Let's start with an aspartate. It lies near the end of a strand in dynein light chain, and that strand also offers its backbone to a partner. An antibody that docks here has to satisfy an acidic side chain and a run of open backbone at once.

Here is the target, dynein light chain: MAAYNKAVIKSVDLSDVMQQDAVDVAKEAVSRNVIERDIATYIKAEFDLKYSHTWHCVAGQNHGNYFTYEARHFIHFMLGHLSLLLFKAG

And here is the starting antibody, heavy and light variable domains: VH: EVQLVESGGGLVQPGGSLRLSCAASGFSLRYQATHWVRQAPGKGLEWVASIRMRSGRTSYADSVKGRFTISADTSKNTAYLQMNSLRAEDTAVYYCARELLVFDVEGRTIISLLYWGQGTLVTVSS VL: DIQMTQSPSSLSASVGDRVTITCRASQSIISSVAWYQQKPGKAPKLLIYSTDTLESGVPSRFSGSRSGTDFTLTISSLQPEDFATYYCQQGRSYPPLTFGQGTKVEIK

Backbone model:
């Protein structure tokens, strides 16, 4: 089971509290799940519950430096080697 | 490609003022903190100021507090350093840099400076 | 403010040498040190962040380590392009970010 210890912020448009929450939820997600889709589903579910619908999460090993200027409320970060993009659809 | 380009340096008398600009491309200043770091000729690096646009937080080194003001205009994707009451010891190359933010295993923040501009020289001399 | 005491201030070395540069923090800063390389007339370039993580594109001959409040940058086999000035920086206690005084690495 991979250890995902440090979170490196690549790009973010979230409050400081939500950034910390995203990192904390992602750490919990990887401690419970091995498959990237299950990790992403866990993170989405926690954010939908805490911050209301609708969030989306993409988890991968190297899905590039993806960024869309229309996204509001987003964070792109690395947790270890895992790339995570979490955003709210408008 | 990420770039930062400083401008506005020059020769100024003690007590004078200058405004430096840091034009960013390849990323938005809204999303990452911008820092100013200076280097006196033949000397080391000294952190000067930072701005985090989303929170509006600004921070300054004690050596410049009350004299320098950092700001940004997100519509122009440009940060500014207004320098007032300049002194000879403010003579330096001024760099702007984009923050790299890391959360450690215990959730503590660690700050490094990932992208740097080429620098702009400020000379304060009679 | 955290003071970073960097040593040596300069060193002379030959291509192929193992080079070690040390920074000591005035108090605990955990694993928050960054290392920068600066060539004459150029901006600093980030080599290592969080004490031991190489930035993208940095050759593997560079490494970082920590023992307590002592932090070390090591170049395992010095190359011609590595002659430069190196700075450490603590990133935990902010503001201010603070830098070591620099170490100039010169050709012997």

I number each chain straight through from its first residue. H: and L: mark the antibody's heavy and light chains, and a residue without a prefix belongs to the target. A word of caution: the structures and the binding effects are both computed, judged by a model's view of the interface, and nothing here is measured.

Our aspartate is D13. In the starting model, H:R30 and H:R54 form salt bridges with it, and H:R57 pairs with D16. The third heavy-chain loop, CDR-H3, runs along the strand, trading backbone hydrogen bonds with A7 and I9, while H:F103 packs on I9, Q20 and V23. On the light chain, L:D52 pairs with K6. This design is our first parent.

The first variant carries four mutations: H:Y31->F, H:D104->E, H:G107->K and L:S50->N. In the parent, H:Y31 packs on V12, D13 and F74, H:D104 bonds to K27 through its backbone, H:G107 just grazes Q20 and K27, and L:S50 sits on K6. Modeling suggests that, upon these changes, the binder loses a great deal of affinity for the target. The model finds no pose it trusts, so there are no new contacts to read. A bulky, positive lysine beside K27 is one plausible liability, but four changes came together. The parent stays.

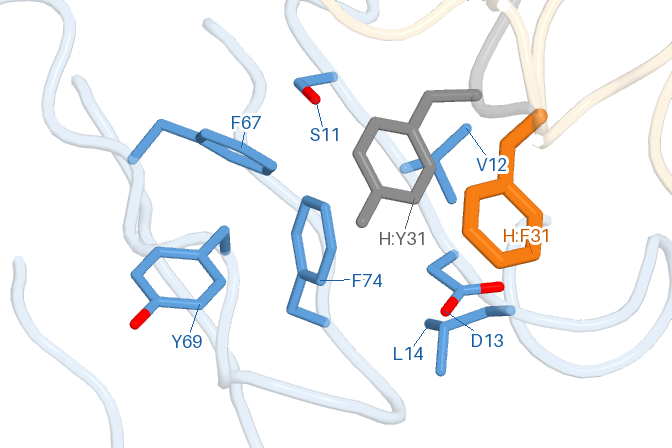
Close-up of H:Y31->F laid onto the parent's pose, near V12, D13, Y69 and F74, with the old side chain gray, the new one orange and the target's residues blue. In every panel, a dashed line is a polar contact in that particular model; the text counts only contacts that most of the models share.

Next, a pair in CDR-H3: H:D104->E and H:G107->P. The old residues are the backbone partner of K27 and the glycine that skims Q20 and K27. Placed in the parent, the pair is predicted to shift binding strongly and unfavorably. Again the pose is unreliable. Proline stiffens a backbone, which may not suit this loop, though the glutamate can't be cleared. We keep the parent.

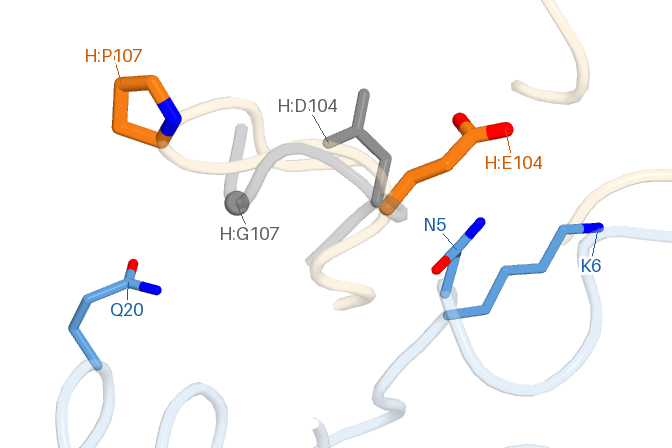
Close-up of H:D104->E and H:G107->P, with the target's N5, K6 and Q20.

Now four heavy-chain mutations: H:R54->K, H:R57->Q, H:D104->R and H:V105->A. H:R54 packs on D13 and L14 and pairs with D13, H:R57 pairs with D16, H:D104 holds K27 by its backbone, and H:V105 does the same while packing on N5. This is the target bound by a variant that is predicted to associate far less readily than the parent. No dependable pose emerges. Glutamine gives up the positive charge facing D16, a likely cost, but the shares can't be separated. Same parent.

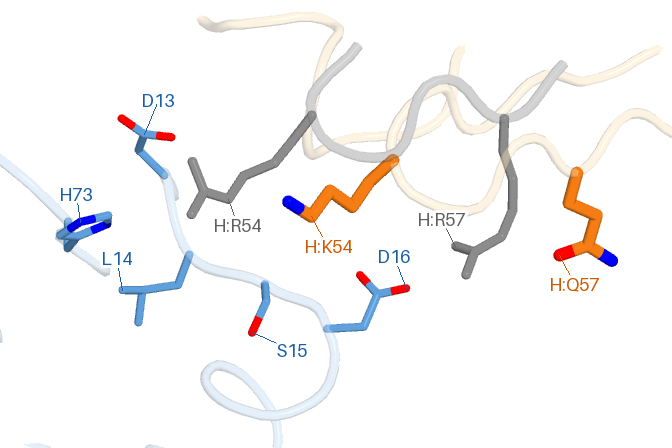
Close-up of H:R54->K and H:R57->Q, with the target's D13, L14, S15, D16 and H73.

Another four: H:Q32->H, H:R54->E, H:L100->Y and H:D104->T. H:Q32 reaches the backbone of K10 with its side chain, H:L100 packs on V8, and you know H:R54 and H:D104. Predicted classification: affinity-reducing, by a wide margin. The new contacts can't be trusted. Reversing the charge at 54 sets glutamate near D13, where repulsion is the natural suspicion. The parent is unchanged.

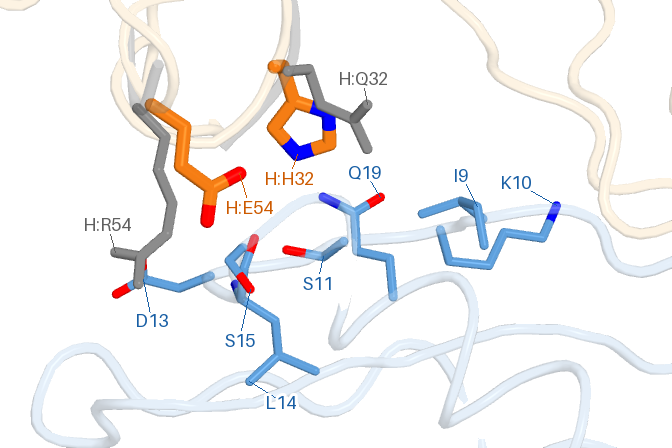
Close-up of H:R54->E and H:Q32->H laid onto the parent's pose, with the target's K10, D13, L14 and Q19 among the residues drawn.

Two mutations now, H:F103->T and L:Y49->V. The phenylalanine packs on I9, Q20 and V23 and shares a backbone-to-backbone bond with A7, and the light-chain tyrosine packs on V8. Modeling suggests that, upon this double change, the binder loses much of its affinity for the target. It no longer settles into a clear pose. Threonine is smaller and has no ring to fill the phenylalanine's place, which probably hurts, but L:Y49 changed too. We go back to the parent.

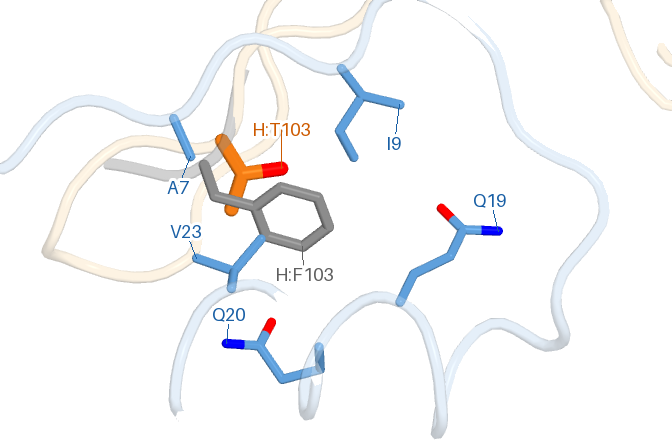
Close-up of H:F103->T, with the target's A7, I9, Q19, Q20 and V23.

Consider H:R52->M with H:L100->N. H:R52 only brushes D16, and H:L100 packs on V8. Placed in the parent, these two are predicted to shift binding far in the unfavorable direction, with no pose worth interpreting. Methionine removes a positive charge near D16, a possible factor, though the leucine's loss is tangled up with it. The parent holds.

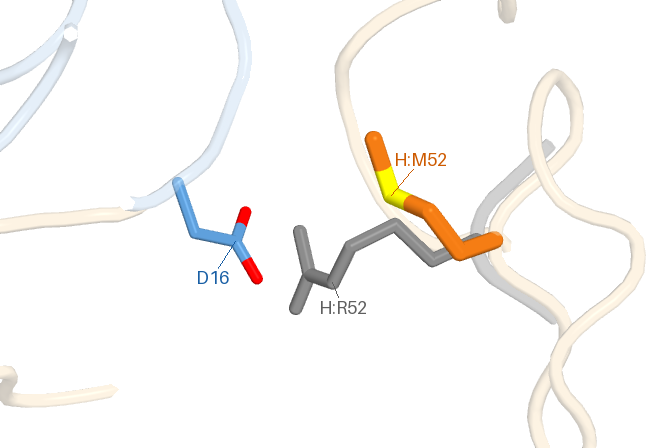
Close-up of H:R52->M laid onto the parent's pose, with the target's D16.

Here is a single mutation, H:G107->R, at the glycine that skims Q20 and K27. This is the target bound by a variant that is predicted to associate much less readily than the parent. The pose is not credible, but the change stands alone, so the drop belongs to it. A large side chain may simply not fit where glycine sat. The parent remains.

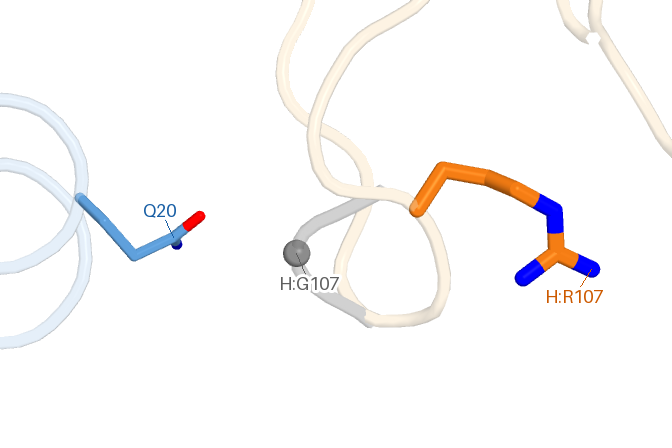
Close-up of H:G107->R laid onto the parent's pose, with the target's Q20.

Another single: H:F103->I, at the residue packed on I9, Q20 and V23. Predicted classification: strongly affinity-reducing. No firm pose comes back. Isoleucine is still greasy, so greasiness alone seems not to be enough, and the size and flatness of the aromatic ring probably matter. The parent carries on.

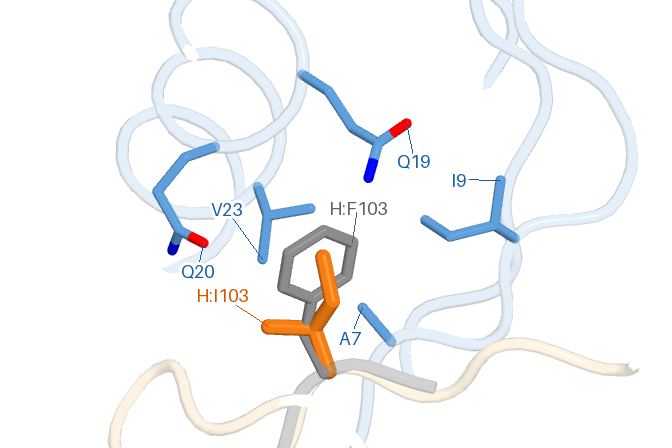
Close-up of H:F103->I, with the target's A7, I9, Q19, Q20 and V23.

Back to position 31, with H:Y31->Q on its own. The tyrosine packs on V12, D13 and F74. Modeling suggests that, upon this change, the binder gains affinity for the target, a plain improvement. The glutamine packs on V12 and Y69, and its side chain hydrogen-bonds to the backbone of Y69. That polar bond plausibly repays the lost ring packing. This variant becomes the parent.

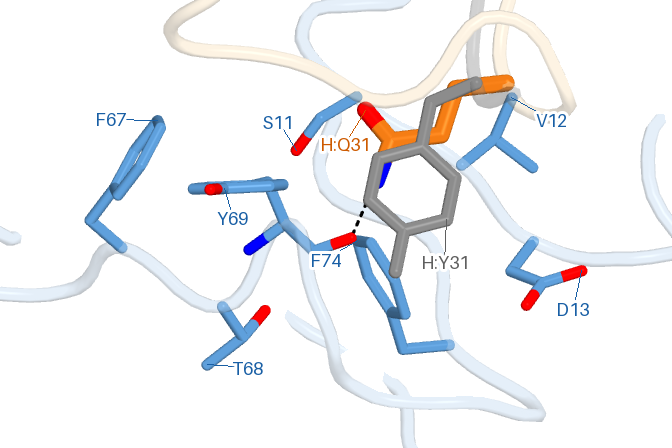
Close-up of H:Y31->Q, with the target's V12, D13, T68, Y69 and F74 among the residues drawn.

On that parent, H:Q31->M and H:L101->N. The glutamine has its new bond to Y69, and H:L101 packs on I9 and pairs with it backbone to backbone. Placed in the parent, the two are predicted to shift binding strongly and unfavorably, and the pose is lost. Methionine's side chain can't replace glutamine's hydrogen bond, a likely part of the story, but not one we can isolate. The glutamine parent stays.

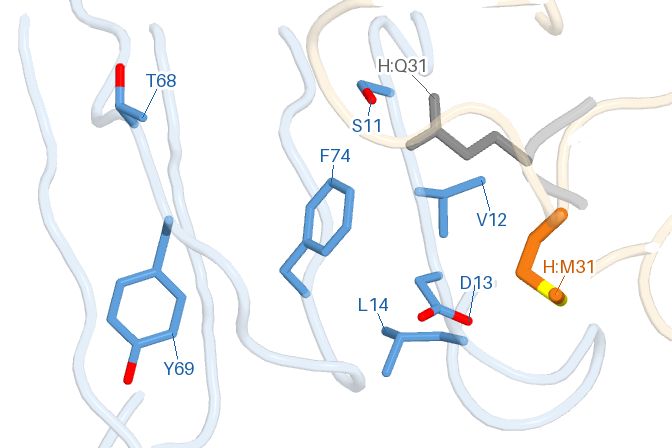
Close-up of H:Q31->M, with the target's V12, D13, T68, Y69 and F74 among the residues drawn.

Then H:R52->N and H:R54->F. H:R52 still just brushes D16, and H:R54 packs on D13 and L14, pairs with D13 and bonds to the backbone of L14. This is the target bound by a variant that is predicted to associate far less readily than the parent. This time we can see the contacts: the phenylalanine covers D13, L14 and S15, asparagine still brushes D16, and H:Q31 swaps its Y69 bond for a backbone pairing with V12. Packing survives but the charge pairing with D13 goes, which may explain much of the loss. No change of parent.

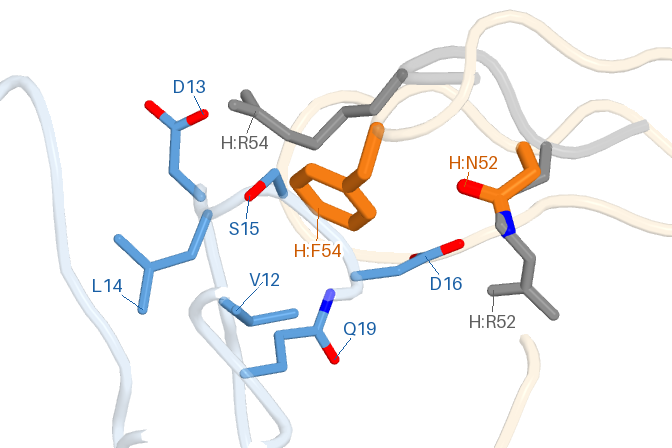
Close-up of H:R54->F and H:R52->N, with the target's D13, L14, S15, D16 and Q19 among the residues drawn.

Next, H:S28->M and H:R52->D. The serine packs on Y69, and the arginine skims D16. Predicted classification: affinity-reducing, and heavily so. Methionine leaves Y69 and merely grazes D13. H:R54 abandons D13 for D16 and Q19, and H:Q31 drops its Y69 bond. The new aspartate sits near D16, like charge against like, a reasonable suspect in a double change. The parent is kept.

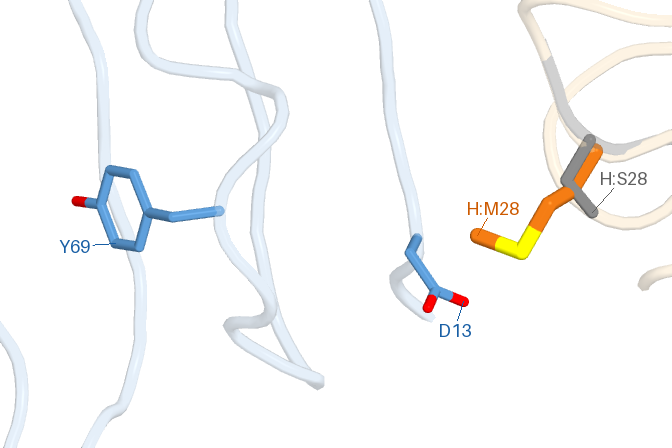
Close-up of H:S28->M, with the target's D13 and Y69.

Four again: H:Q31->Y, H:L100->W, H:F103->V and L:Y49->F. The old residues touch V12 and Y69, then V8, then I9, Q20 and V23, then V8 again. Modeling suggests that, upon these changes, the binder loses a great deal of affinity for the target, with no usable pose. Tyrosine at 31 only restores the starting residue, so the size of the fall points to the other three, perhaps the smaller, ringless valine. The parent stands.

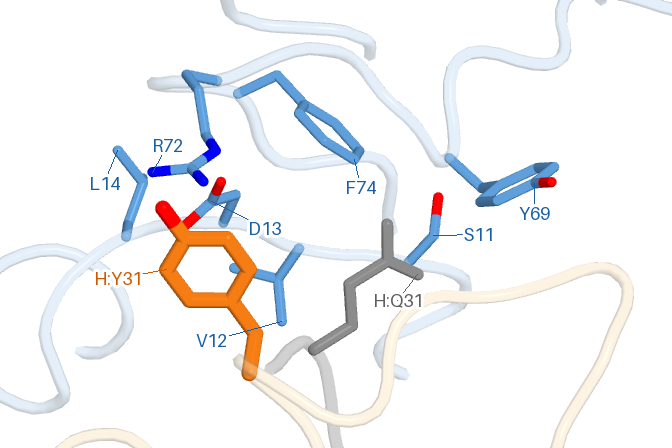
Close-up of H:Q31->Y laid onto the parent's pose, with the target's V12, D13, Y69, R72 and F74 among the residues drawn.

Position 107 once more, now H:G107->S alone, where the glycine grazes Q20 and K27. Placed in the parent, it is predicted to shift binding unfavorably, a plain loss rather than a collapse. The serine holds nothing steadily. The backbone bonds from H:D104 and H:V105 to K27 disappear, while H:V105 pairs with N5 and L:S50 gains a bond to K6. Losing the hold on K27 may be what costs it. We keep the glycine parent.

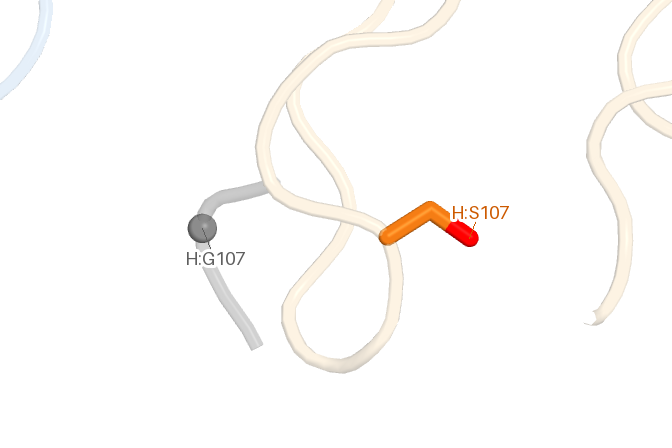
Close-up of H:G107->S, with the old binder laid onto the new pose and no target residue near enough to be drawn.

Now H:L101->T with L:T53->D. The leucine packs on I9 and pairs with its backbone, and L:T53 hydrogen-bonds to K6. This is the target bound by a variant that is predicted to associate more readily than the parent, a plain gain. The threonine keeps both I9 contacts, L:D53 forms a salt bridge with K6, and L:S50 adds a hydrogen bond there, although H:L100 lets go of V8. Negative charge facing K6 is the likely help, but the pair isn't separated. This is our new parent.

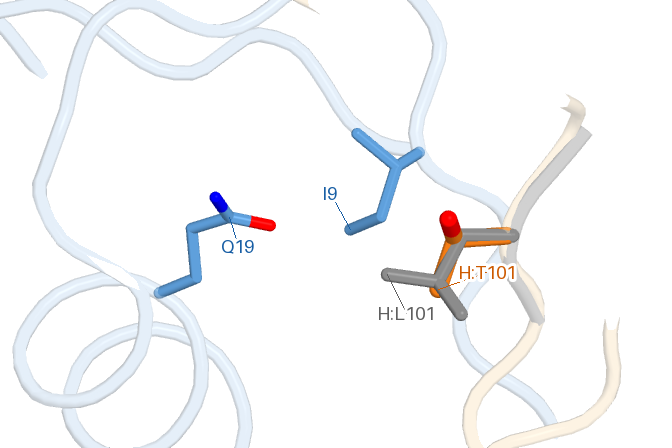
Close-up of H:L101->T, with the target's I9 and Q19.

On it come four mutations: H:R52->K, H:M53->A, H:G107->S and L:S31->E. H:G107 skims Q20 and K27, and the other three hold nothing steady. Predicted classification: affinity-enhancing, again plainly. H:K52 pairs with D16, and so does H:R57. H:S107 now bonds to Q20 through its backbone and to D24 and K27, L:E31 lightly touches K6, and H:R54 loses its L14 bond. The added polar contacts plausibly help, though no single change earns the credit. The serine that lost alone is now in a winning set, so its context matters. This variant is the parent.

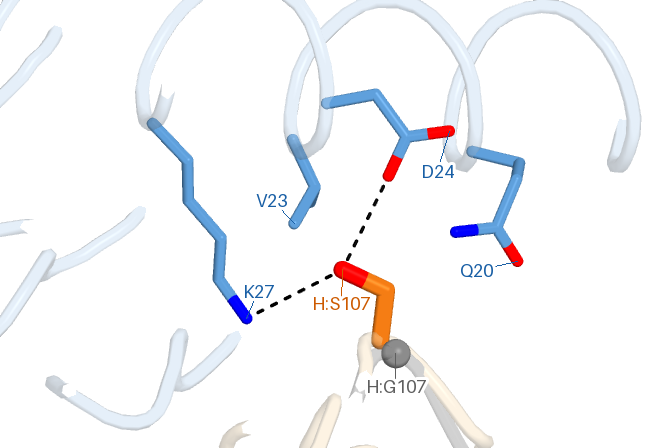
Close-up of H:G107->S, with the target's Q20, V23, D24 and K27.

A light-chain single, L:I30->Y, at a residue that touches nothing on the target. Modeling suggests that, upon this change, the binder loses affinity for the target, to a plain degree. The tyrosine makes no contact either. H:D104 trades its K27 bond for packing on K6, and H:S107 loses Q20 and D24. Those losses fit the result, but the contacts don't show how position 30 causes them. The parent stays.

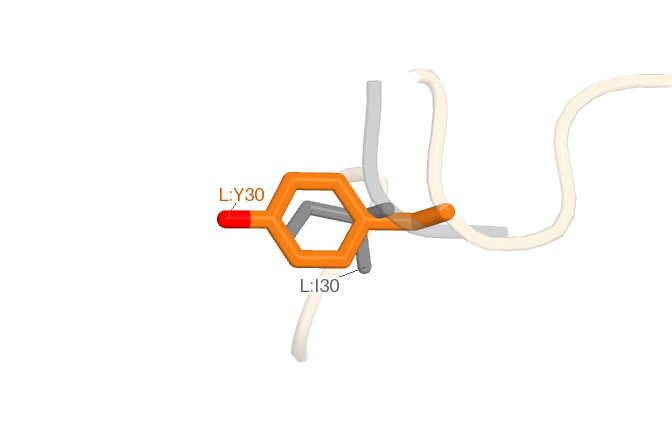
Close-up of L:I30->Y, with no target residue near enough to be drawn.

And H:R108->H with L:S32->G, both away from the target. Placed in the parent, they are predicted to leave binding about where it was. Neither new residue reaches the target, and H:K52 gains some packing on D16. With no direct contact changed, a near-neutral result is unsurprising. The parent is not replaced.

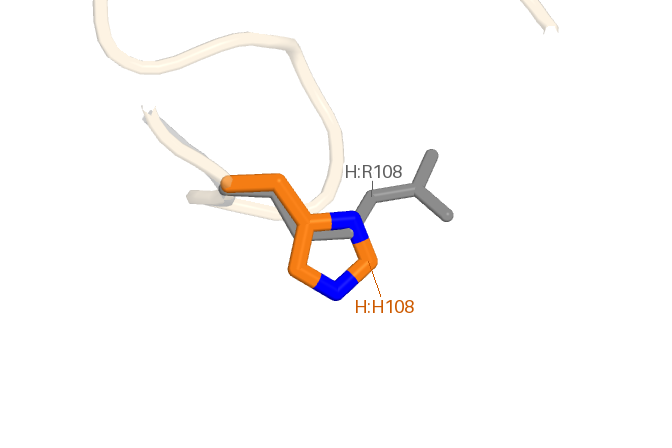
Close-up of H:R108->H, with no target residue near enough to be drawn.

That was the last variant. The best design is therefore the parent carrying H:Y31->Q, H:L101->T, H:R52->K, H:M53->A, H:G107->S, L:T53->D and L:S31->E, and it is predicted to bind far better than the start: VH: EVQLVESGGGLVQPGGSLRLSCAASGFSLRQQATHWVRQAPGKGLEWVASIKARSGRTSYADSVKGRFTISADTSKNTAYLQMNSLRAEDTAVYYCARELTVFDVESRTIISLLYWGQGTLVTVSS VL: DIQMTQSPSSLSASVGDRVTITCRASQSIIESVAWYQQKPGKAPKLLIYSTDDLESGVPSRFSGSRSGTDFTLTISSLQPEDFATYYCQQGRSYPPLTFGQGTKVEIK

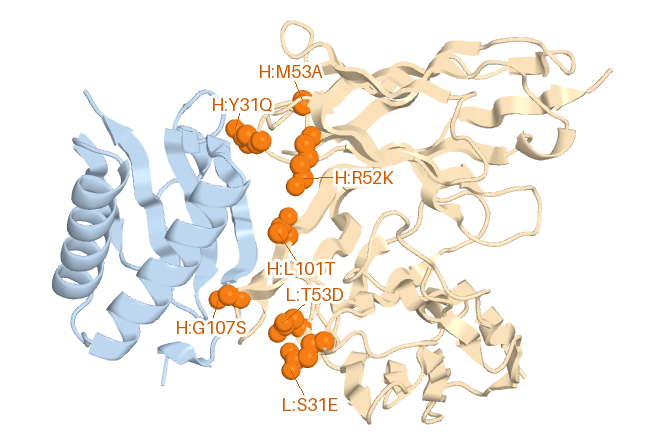
The whole final complex, target pale blue and binder pale orange, with the side chains that differ from the start as orange spheres.

So what does this target want, as far as the predictions go? They favor positive charge facing the acidic strand end: arginine at H:30 and H:54 for D13, arginine at H:57 and lysine at H:52 for D16. Every replacement tried at H:54 and H:57 sat in a losing set, and so did methionine, asparagine and aspartate at H:52. Avoid negative charge there.

At H:31 they favor glutamine, which can reach the backbone of Y69. That is one of the few clean results.

Along the strand, CDR-H3 should keep its backbone pairing with A7 and I9. H:103 wants phenylalanine, since even isoleucine alone fails badly. H:101 tolerates threonine. H:D104 and H:V105 hold K27 by backbone, and every set that altered either one lost, always with other changes aboard. At H:107, avoid bulk: arginine fails alone, and serine pays only in the right company.

Around K6, the predictions favor acids at L:52 and L:53 beside a small serine at L:50, though the gain at L:53 arrived with a partner. And residues that touch nothing still deserve care, as L:I30 shows. Whether any of these antibodies really binds is a question for the bench.